Molecular recognition of FliT by an antibody Fv

The target was the flagellar protein FliT from a Solirubrobacterales bacterium, in a sequence that may represent a single domain. The site lay across several helical segments and a loop linking two of them. The binder was an antibody Fv made of a heavy chain (HC) and a light chain (LC).

Target sequence: MSSAEHGTQQAQTAPYEALARMIERELELTCTRDYEALESLKAEREALIASLPATPPASARAALQRAALMNKRVEIEILRVREALLLDAANVERVGRMARGYSPPRQERRHVEASA

Starting Fv: VH: QVQLVQSGAEVKKPGASVKVSCKASGYTSGLALLSWVRQAPGQGIEWMGWIIPLINIANYAQKVQGRVTMTTDRSTSTAYMDLRSLRSDDTAVYYCARNGGSDDFDSFYDDGMEVWGQGTTVTVSS VL: DVVMTQSPLSLPVTLGQPASISCRSSQSLLDSDGNTALNWFQQRPGQSPRRLIYKASNRDSGVPDRFSGSGSGTDFTLKISRVEAEDVGFYYCMQNLQKPITFGGGTKVEIK

Predicted starting complex, target first:
């Protein structure tokens, strides 16, 4: 491979490798719920996307496969956070009802009905 | 074979927005690169952008940057192109196009617009 | 932007005769994998485009063997060895190496 061809291949592939690394950072920041850092990442994301060539070259396959895997993990983590918030909201409602000393409807049947 | 079915024709006034849908049927979904292009009456074909749904990345032509949003709903295998602040020179047939392969990752490398939707005519007139 | 220049703009052809359409790019279309990022499309009257050729010379599945693509670098040719009535329509070359993706202006093929 000539120096010119090697340099061209690297230039077309490197933005996709950077994209994969950025999504890995996004996963880390999502896991630690660092929303300020996630907001800062938006600008880096936009700049990186603007630098992408028209189509991914075949040499970017590994980087794009890694990016897709990391993005799935980000999506899973977002679902975990949302589910935890929903459970916390349900627990606050249950605790609030118990604290009033009321004769409540059956709290556990509401939970059992929604889940297996 | 993969088929792309687009939403029906639209008539809009300048300043309005249009949202064109593109539903994939058959075996493909996910990582395939999906392009949007348009063809003004009696004119050639102009690229508007592409989206890679699995990594949630869209890349827009500079000419429409800021006015276009491309999204997908993977649960319905449907892509959307939302074009805002319409002008008379946005009058065109809008097409979605993608690789027709069955392997989402392998479709990655062949984005030569193998499979095309039937087109959606958008007319912008006062 | 990579400019794609097609010629001729109009190509009247007698049934059964060959047709040849030229496409020139303003820069090389060789990608980092050694492939040429040039595609040919056919658009029949009232229909959406259909890809005929990818990577300069590879015929898509279901495309008749009377269609062939050739060329490298910046000069490309689509040939139809014997034009049939169903070949009437517009033909476009497209490069997908550089953003924005760009098409040639089109060549109208018609039977005289």
């Amino acid at each position: 491979m000539s120096s010119a061809e090697h340099g061209t291949q690297q230039a077309q592939t490197a933005p996709y490798e950077a994209l994969a690394r950025m999504i890995e950072r996004e996963l880390e920041l999502t896991c630690t719920r660092d929303y300020e850092a996630l907001e800062s990442l938006k600008a880096e994301r936009e700049a990186l996307i603007a630098s992408l060539p028209a189509t991914p070259p075949a040499s970017a396959r590994a980087a794009l496969q890694r990016a897709a895997l990391m993005n799935k993990r980000v999506e899973i983590e977002i679902l975990r956070v949302r589910e935890a918030l929903l459970l916390d909201a349900a627990n606050v409602e249950r605790v609030g009802r118990m604290a009033r000393g009321y004769s409540p409807p059956r709290q556990e049947r509401r939970h059992v009905e929604a889940s297996a | 074979q993969v088929q792309l079915v687009q939403s029906g024709a639209e008539v809009k006034k300048p300043g309005a927005s249009v949202k064109v849908s593109c539903k994939a049927s058959g075996y493909t979904s996910g990582l395939a690169l999906l392009s949007w292009v348009r063809q003004a009456p009696g004119q050639g074909i102009e690229w508007m952008g592409w989206i890679i749904p699995l990594i949630n990345i869209a890349n827009y032509a500079q000419k429409v940057q800021g006015r276009v949003t491309m999204t997908t709903d993977r649960s319905t295998s449907t892509a959307y192109m939302d074009l805002r602040s319409l002008r008379s020179d946005d009058t065109a047939v809008y097409y979605c196009a993608r690789n027709g392969g069955s392997d989402d990752f392998d479709s990655f490398y062949d984005d030569g617009m193998e499979v095309w939707g039937q087109g959606t005519t958008v007319t912008v007139s006062s | 932007d990579v400019v794609m220049t097609q010629s001729p703009l109009s190509l009247p052809v007698t049934l059964g005769q060959p047709a040849s359409i030229s496409c020139r790019s303003s820069q090389s279309l060789l990608d980092s994998d050694g492939n040429t990022a040039l595609n040919w499309f056919q658009q029949r009257p009232g229909q959406s485009p259909r890809r005929l050729i990818y990577k300069a010379s590879n015929r898509d599945s279901g495309v008749p063997d009377r269609f062939s693509g050739s060329g490298s670098g910046t000069d490309f040719t689509l040939k139809i060895s014997r034009v049939e009535a169903e070949d009437v329509g517009f033909y476009y070359c497209m490069q997908n190496l550089q953003k924005p993706i760009t098409f040639g202006g089109g060549t109208k093929v018609e039977i005289k």

Residues are numbered sequentially along each chain, not by an antibody convention. Antibody residues carry the prefix HC or LC, and all others belong to FliT. Structures and outcomes alike were computed rather than measured, so every statement about binding is a prediction from a modelled interface.

On FliT, the loop ran from Leu52 to Pro57. The helices contributed the nonpolar side chains of Leu19, Ile49, Leu64, Ala67 and Ala68, along with polar ones such as Gln9, Gln12, Arg45, Asn71 and Glu75. Each round introduced one or two mutations into the current lead, the best design so far, and was judged against it.

The first round changed HC Ile55 to Val in CDR-H2 and LC Ser32 to Gly in CDR-L1, and the pair appeared beneficial to predicted binding. The isoleucine had rested against Ala67 and Ala68. Valine, one carbon smaller, kept those contacts and also met Leu19, perhaps because it settled more closely onto this nonpolar patch. LC Ser32 had lain against Gln9 and hydrogen-bonded to Gln12, whereas glycine only grazed that helix. The round could not divide the credit, and both mutations passed into the current lead.

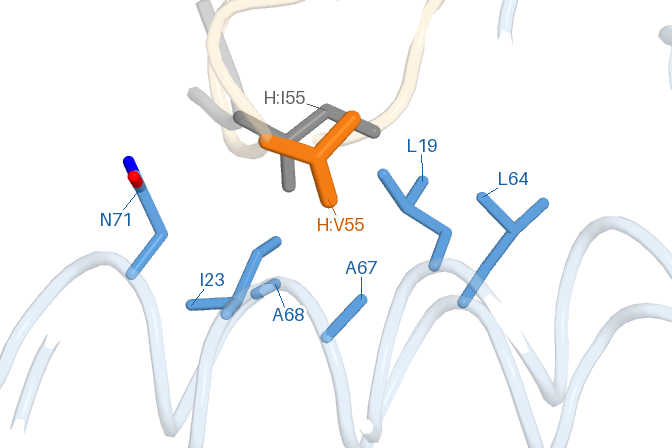
HC Ile55 to Val near Leu19, Ala67 and Ala68, with the old side chain in gray, the new one in orange and FliT residues in blue. These views use one predicted model apiece and draw its polar contacts as dashes; some don't hold up in repeat predictions, and the text doesn't count them.

The second round combined HC Asn56 to Trp with LC Gly32 to Arg, and the computed verdict was strongly destabilizing for binding. HC Asn56, in CDR-H2, had hydrogen-bonded to Arg45 through its backbone, while LC Gly32 had sat at the edge of the interface. The variant could not be placed on FliT with confidence, so its contacts were unknown. Either large side chain might have crowded the site, and the pair was discarded.

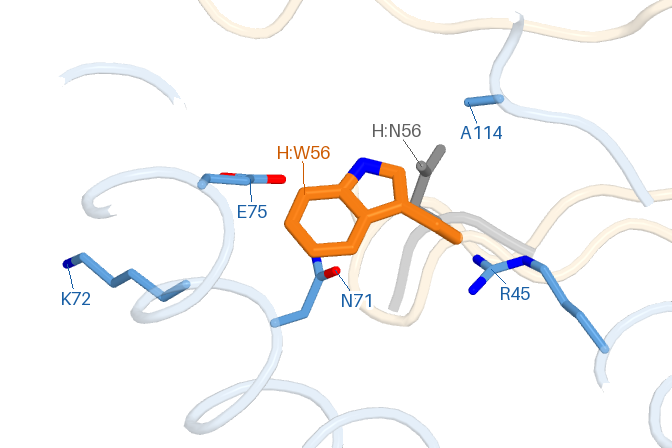
HC Asn56 to Trp, overlaid on the earlier pose near Arg45, Asn71 and Glu75.

HC Trp50 to Val, in the third round, was flagged as probably much looser than the current lead in the model. This CDR-H2 tryptophan had formed a hydrogen bond to the backbone of Ala54. Valine, which has neither the reach nor the indole NH, made no lasting contact. LC Ile101 now touched Ala54, but the bonds from HC Asn56 to Arg45 and from LC Lys99 to the Ala50 backbone disappeared. Tryptophan was retained, as it seemed to steady the interface beyond its own contact.

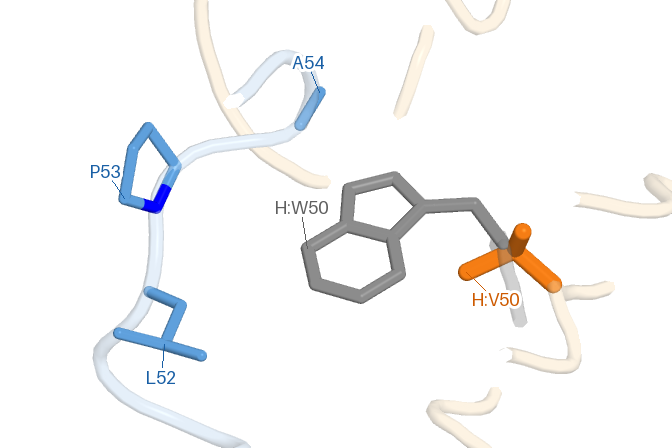
HC Trp50 to Val beside Leu52, Pro53 and Ala54.

In the fourth round, HC Val55 to Arg with LC Gly32 to Leu appeared highly detrimental to predicted binding and was dropped. No reliable complex emerged. A long, charged arginine would be a poor match for Leu19, Ala67 and Ala68, where the valine had rested, although added bulk at LC 32, beside Thr8, Gln9 and Gln12, could also have contributed.

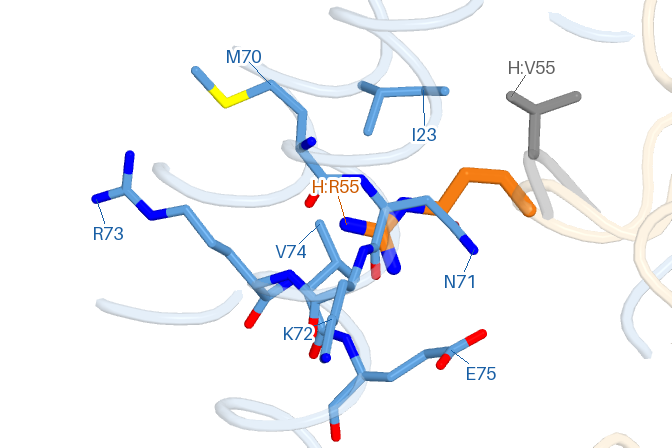
HC Val55 to Arg, overlaid on the earlier pose near Ile23, Asn71 and Glu75.

The fifth round paired HC Asn59 to Arg in CDR-H2 with LC Asn96 to Ser in CDR-L3, and was predicted to destabilize the complex severely. HC Asn59 had lain against Ile49 and hydrogen-bonded to its backbone, and LC Asn96 had brushed Ala54 and Thr55. The variant found no dependable position and was set aside. Arginine may have been too long for a contact made by a short amide, but the two effects could not be separated.

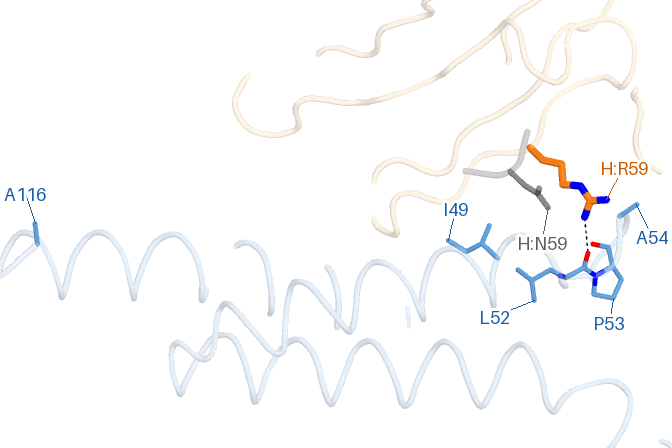
HC Asn59 to Arg near Ile49, Leu52 and Ala54.

The sixth round introduced HC Phe105 to His in CDR-H3 and LC Asp31 to Glu in CDR-L1, giving predicted binding far looser than that of the current lead. Histidine kept the phenylalanine's contact with Gln65 and added Arg61, while glutamate lost the aspartate's faint touch on Gln12. HC Asp111 also gained packing and a hydrogen bond at Thr55. These contacts did not explain so large a decline, and neither mutation was kept.

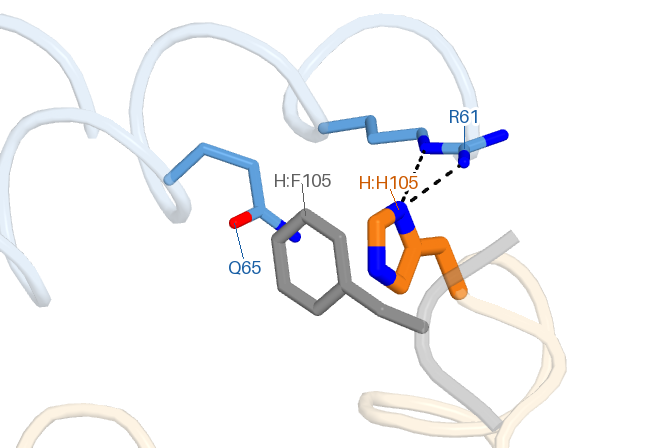
HC Phe105 to His beside Arg61 and Gln65, with the earlier binder overlaid on the new pose.

LC Lys99 to Tyr, the seventh round, appeared very damaging to modelled binding. From CDR-L3, the lysine had lain along Pro53 and Ala54 and hydrogen-bonded to the backbone of Ile49, Ala50 and Leu52, where a helix gave way to the loop. A flexible, positively charged side chain suits the free carbonyl groups at the end of a helix. A rigid, neutral tyrosine presumably could not serve them in the same way, and no credible complex was obtained. The lysine stayed.

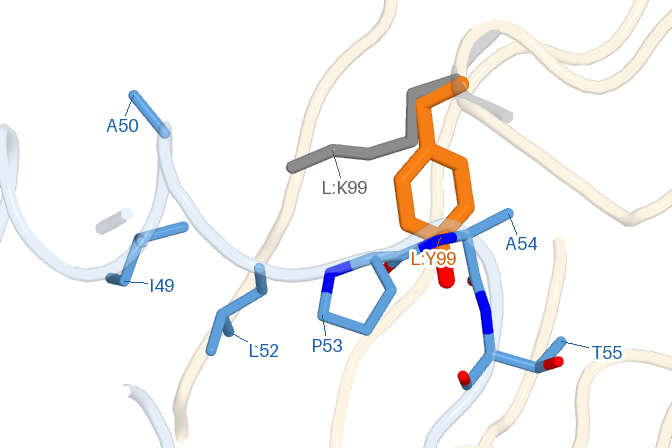
LC Lys99 to Tyr, overlaid on the earlier pose near Ile49, Ala50, Leu52 and Pro53.

For HC Val55 to Asn in the eighth round, the computed verdict was strongly destabilizing. Valine's seat on Leu19, Ala67 and Ala68 gave way to an uncertain placement of the whole Fv. Asparagine is close to valine in size, so polarity was the likelier cause: an amide buried against such side chains gives up water without gaining a hydrogen-bonding partner. Valine was kept.

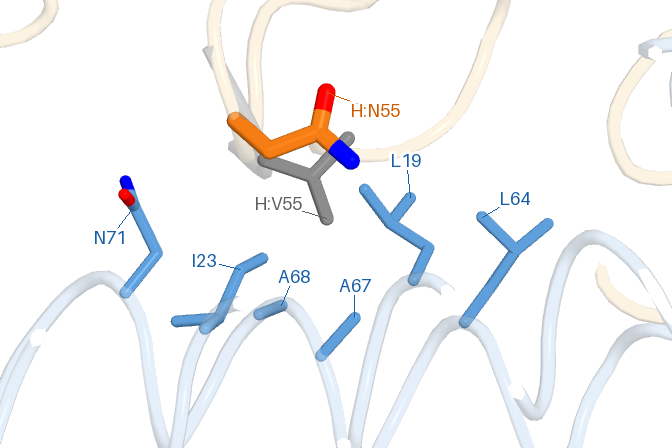
HC Val55 to Asn, overlaid on the earlier pose near Leu19, Ala67 and Ala68.

The ninth round, HC Asn56 to Phe with HC Phe105 to Met, was flagged as probably far looser in the model and went no further. The original residues had engaged Arg45 and Gln65 respectively, and the variant had no well-defined binding mode. Both aromatic replacements at HC 56 had now fared badly, which hinted at limited room, although neither was tested alone.

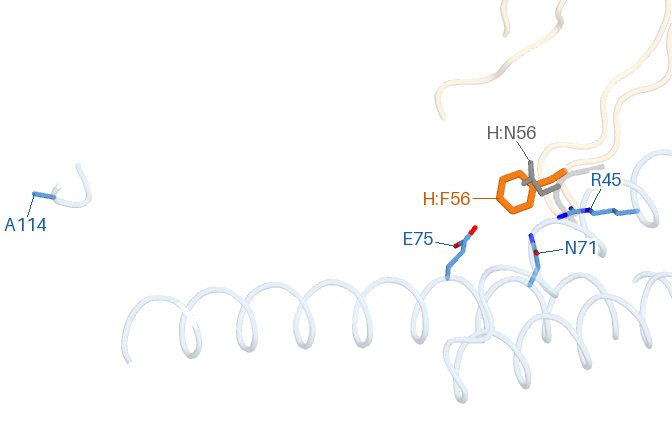
HC Asn56 to Phe near Arg45, Asn71 and Glu75.

In the tenth round, HC Leu54 to Asp in CDR-H2 with HC Tyr109 to Phe in CDR-H3 appeared favorable for predicted binding. Aspartate gave up the leucine's contact with Ala68 but preserved the hydrogen bond from its own backbone to Asn71. In the current lead the tyrosine had packed only against Leu64, whereas phenylalanine spread across Pro56, Pro57, Ala58, Arg61 and Leu64. Losing the hydroxyl may have let the ring settle into this largely nonpolar surface, though neither mutation was isolated. The variant became the current lead.

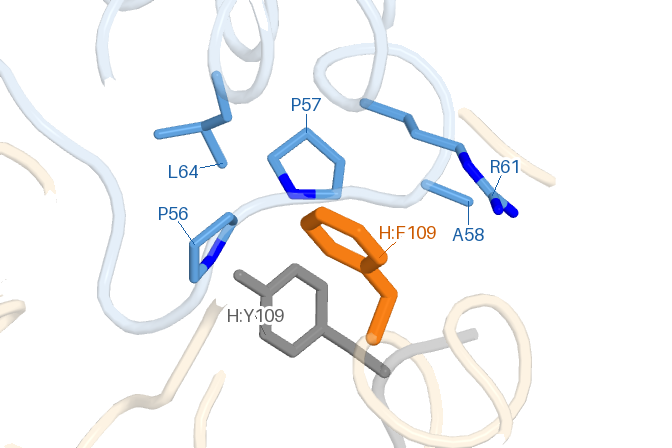
HC Tyr109 to Phe among Pro56, Pro57, Ala58, Arg61 and Leu64.

The eleventh round changed HC Phe108 to His in CDR-H3, which was computed to stabilize the complex. This phenylalanine had touched Pro56 and Leu64 in the starting design but had no persistent contact in the current lead, and histidine made none either. The neighboring HC Phe109 even lost its contacts with Ala58 and Arg61. The contacts therefore did not account for the gain, but the histidine was carried forward.

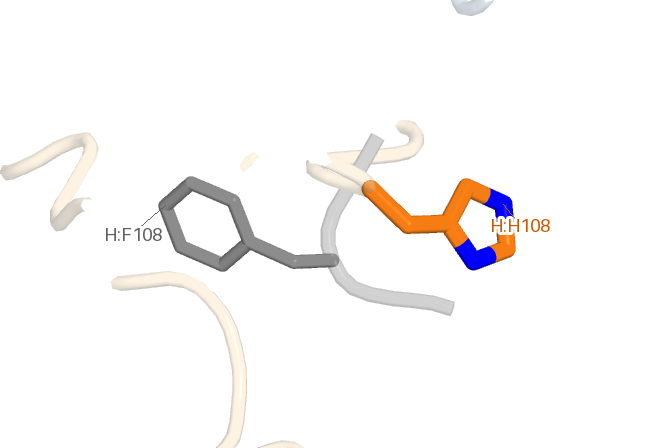
HC Phe108 to His, with no FliT residue close enough to be drawn.

HC Ser107 to Pro in CDR-H3 with LC Ala37 to Tyr in CDR-L1, the twelfth round, was probably indistinguishable from the current lead in predicted binding. Proline lost the serine's marginal contact with Arg61, while tyrosine reached Thr55, which alanine had not. LC Asp31 gained a hydrogen bond to Gln12 as LC Asp33 lost one to Gln9. The changes may have offset one another, and the pair was not adopted.

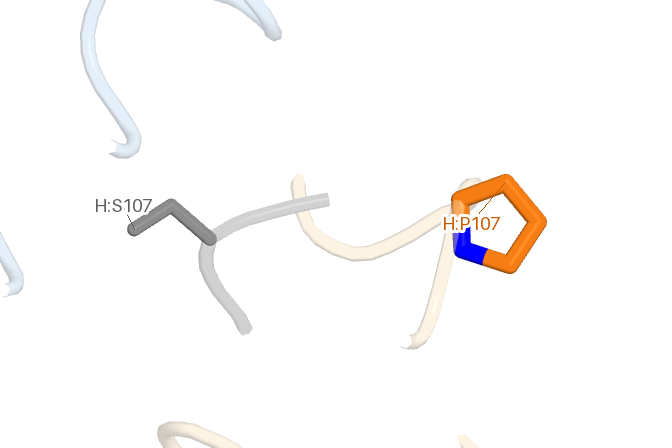
HC Ser107 to Pro, with the earlier binder overlaid on the new pose and no FliT residue near enough to be drawn.

The thirteenth round combined HC Gly100 to Glu in CDR-H3 with LC Ala37 to Tyr, and appeared inconsequential for modelled binding. Neither residue at HC 100 engaged FliT. The tyrosine again met Thr55, with the same exchange of hydrogen bonds at Gln9 and Gln12. Its added contact had thus brought no net gain with either partner, and the current lead stood.

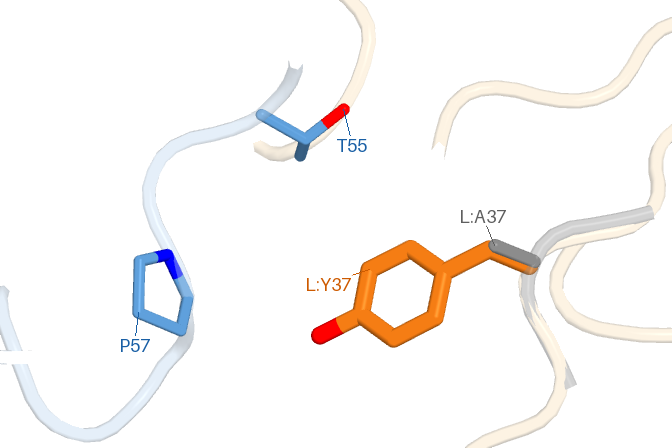
LC Ala37 to Tyr beside Thr55 and Pro57.

The fourteenth round made two CDR-H3 mutations, HC Asn99 to Gln and HC Phe105 to Tyr, and the predicted verdict was destabilizing. Neither original residue held a stable contact in the current lead. Glutamine grazed Thr55, tyrosine rested on Gln65, and LC Lys99 gained packing against Pro53. The added contacts left the decline unexplained, and the variant was discarded.

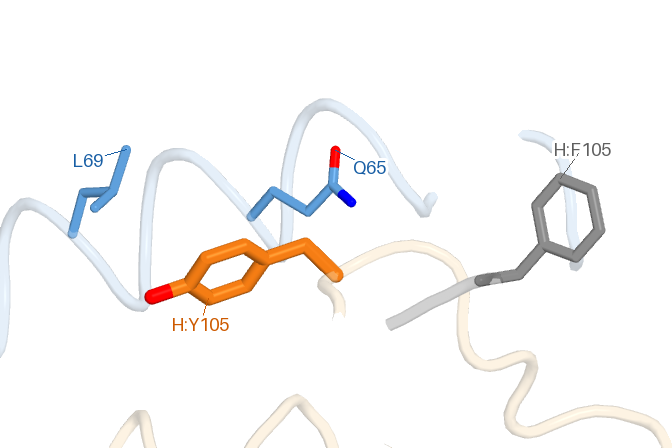
HC Phe105 to Tyr near Gln65 and Leu69, with the earlier binder overlaid on the new pose.

LC Gly32 to Ser, the fifteenth round, restored the starting residue and was predicted to bind about as tightly as the current lead. Where glycine had only skimmed the helix, serine hydrogen-bonded to Gln12 through both backbone and side chain. HC Trp50 gained packing on Ala54, while LC Asp33 lost its bond to Gln9. Glycine was kept. The tie suggested that the first round's gain had come mainly from HC Val55, although the background had since changed.

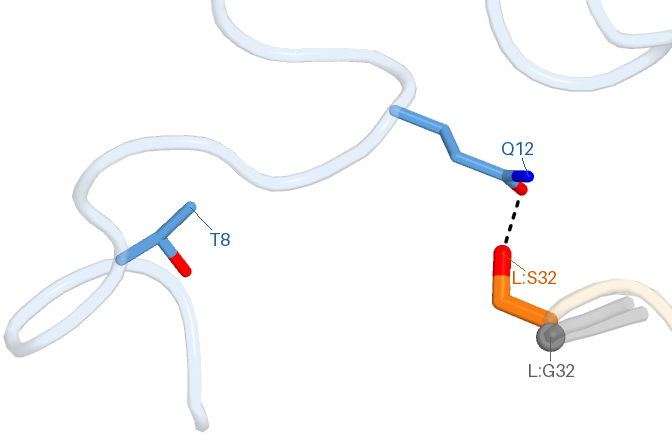
LC Gly32 to Ser beside Thr8 and Gln12.

In the sixteenth round, HC Leu31 to Met in CDR-H1 with HC Val55 to Gln appeared severely detrimental to predicted binding and was rejected. The leucine had packed against Leu64. The valine had covered Leu19, Ala67 and Ala68, and its backbone had by now formed a hydrogen bond to Arg45. No trustworthy complex was modelled. The result fitted the earlier pattern for polar residues at HC 55, though the methionine could have shared the blame.

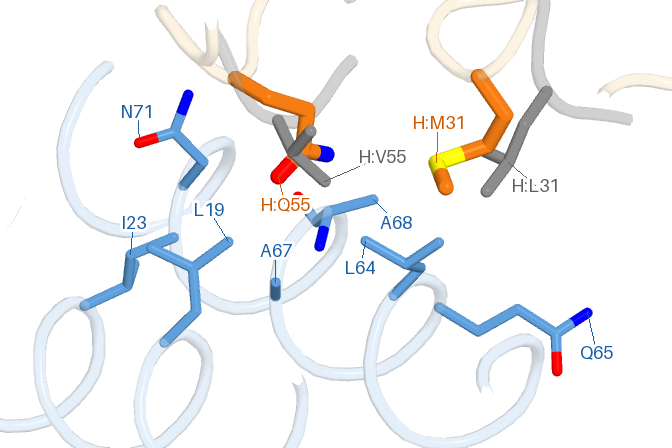
HC Val55 to Gln and HC Leu31 to Met near Leu19, Leu64, Ala67 and Ala68.

The seventeenth round changed LC Asp33 to Glu in CDR-L1, which was computed to be neutral for binding. Aspartate had hydrogen-bonded to Gln9. The longer glutamate packed against Gln9 instead and bonded to both the backbone and side chain of Ser59, while the backbone of HC Asp110 gained a bond to Thr55. New polar contacts at an exposed edge may only replace bonds to water, and the mutation was not taken up.

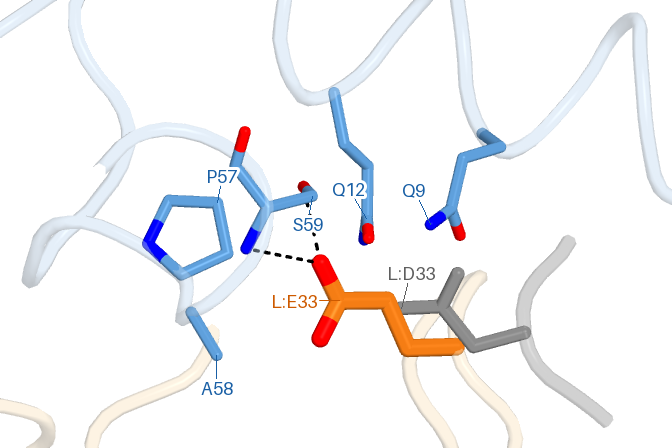
LC Asp33 to Glu near Gln9, Gln12 and Ser59.

The best design overall was the lead from the eleventh round, carrying HC Leu54 to Asp, HC Ile55 to Val, HC Phe108 to His, HC Tyr109 to Phe and LC Ser32 to Gly. It was predicted to bind far better than the starting Fv, with moderate confidence in the modelled interface.

Final Fv: VH: QVQLVQSGAEVKKPGASVKVSCKASGYTSGLALLSWVRQAPGQGIEWMGWIIPDVNIANYAQKVQGRVTMTTDRSTSTAYMDLRSLRSDDTAVYYCARNGGSDDFDSHFDDGMEVWGQGTTVTVSS VL: DVVMTQSPLSLPVTLGQPASISCRSSQSLLDGDGNTALNWFQQRPGQSPRRLIYKASNRDSGVPDRFSGSGSGTDFTLKISRVEAEDVGFYYCMQNLQKPITFGGGTKVEIK

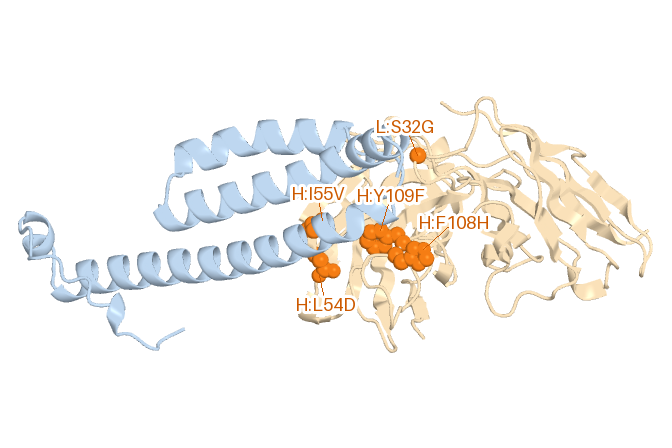
The whole final complex, with FliT in pale blue, the Fv in pale orange and side chains that differ from the start as orange spheres.

Taken together, the predictions favored nonpolar side chains against the nonpolar surfaces of FliT. A compact valine at HC 55 suited Leu19, Ala67 and Ala68, with HC Ile57 beside it on Leu19 and Ile49. HC Phe109 covered Pro56 and Leu64, and HC Leu31 also met Leu64. Around this core, the models favored keeping HC Trp50 and LC Lys99 as hydrogen-bond donors to the FliT backbone at Ala54 and Ala50. Backbone bonds from HC 54 to Asn71 and from HC 55 and HC 56 to Arg45, bonds from LC Asn96 to Thr55, and a salt bridge between framework HC Arg74 and Glu75 filled out the interface. Histidine was preferred to phenylalanine at HC 108, for no evident reason.

The predictions argued most clearly against a polar residue at HC 55 and against trading HC Trp50 for a small side chain or LC Lys99 for an aromatic one. On the weaker evidence of paired mutations, they also discouraged bulky residues at HC 56, HC 59 and LC 32, and any replacement of HC Phe105. Extra contacts from CDR-L1 to Gln12, Thr55 or Ser59 brought no predicted advantage.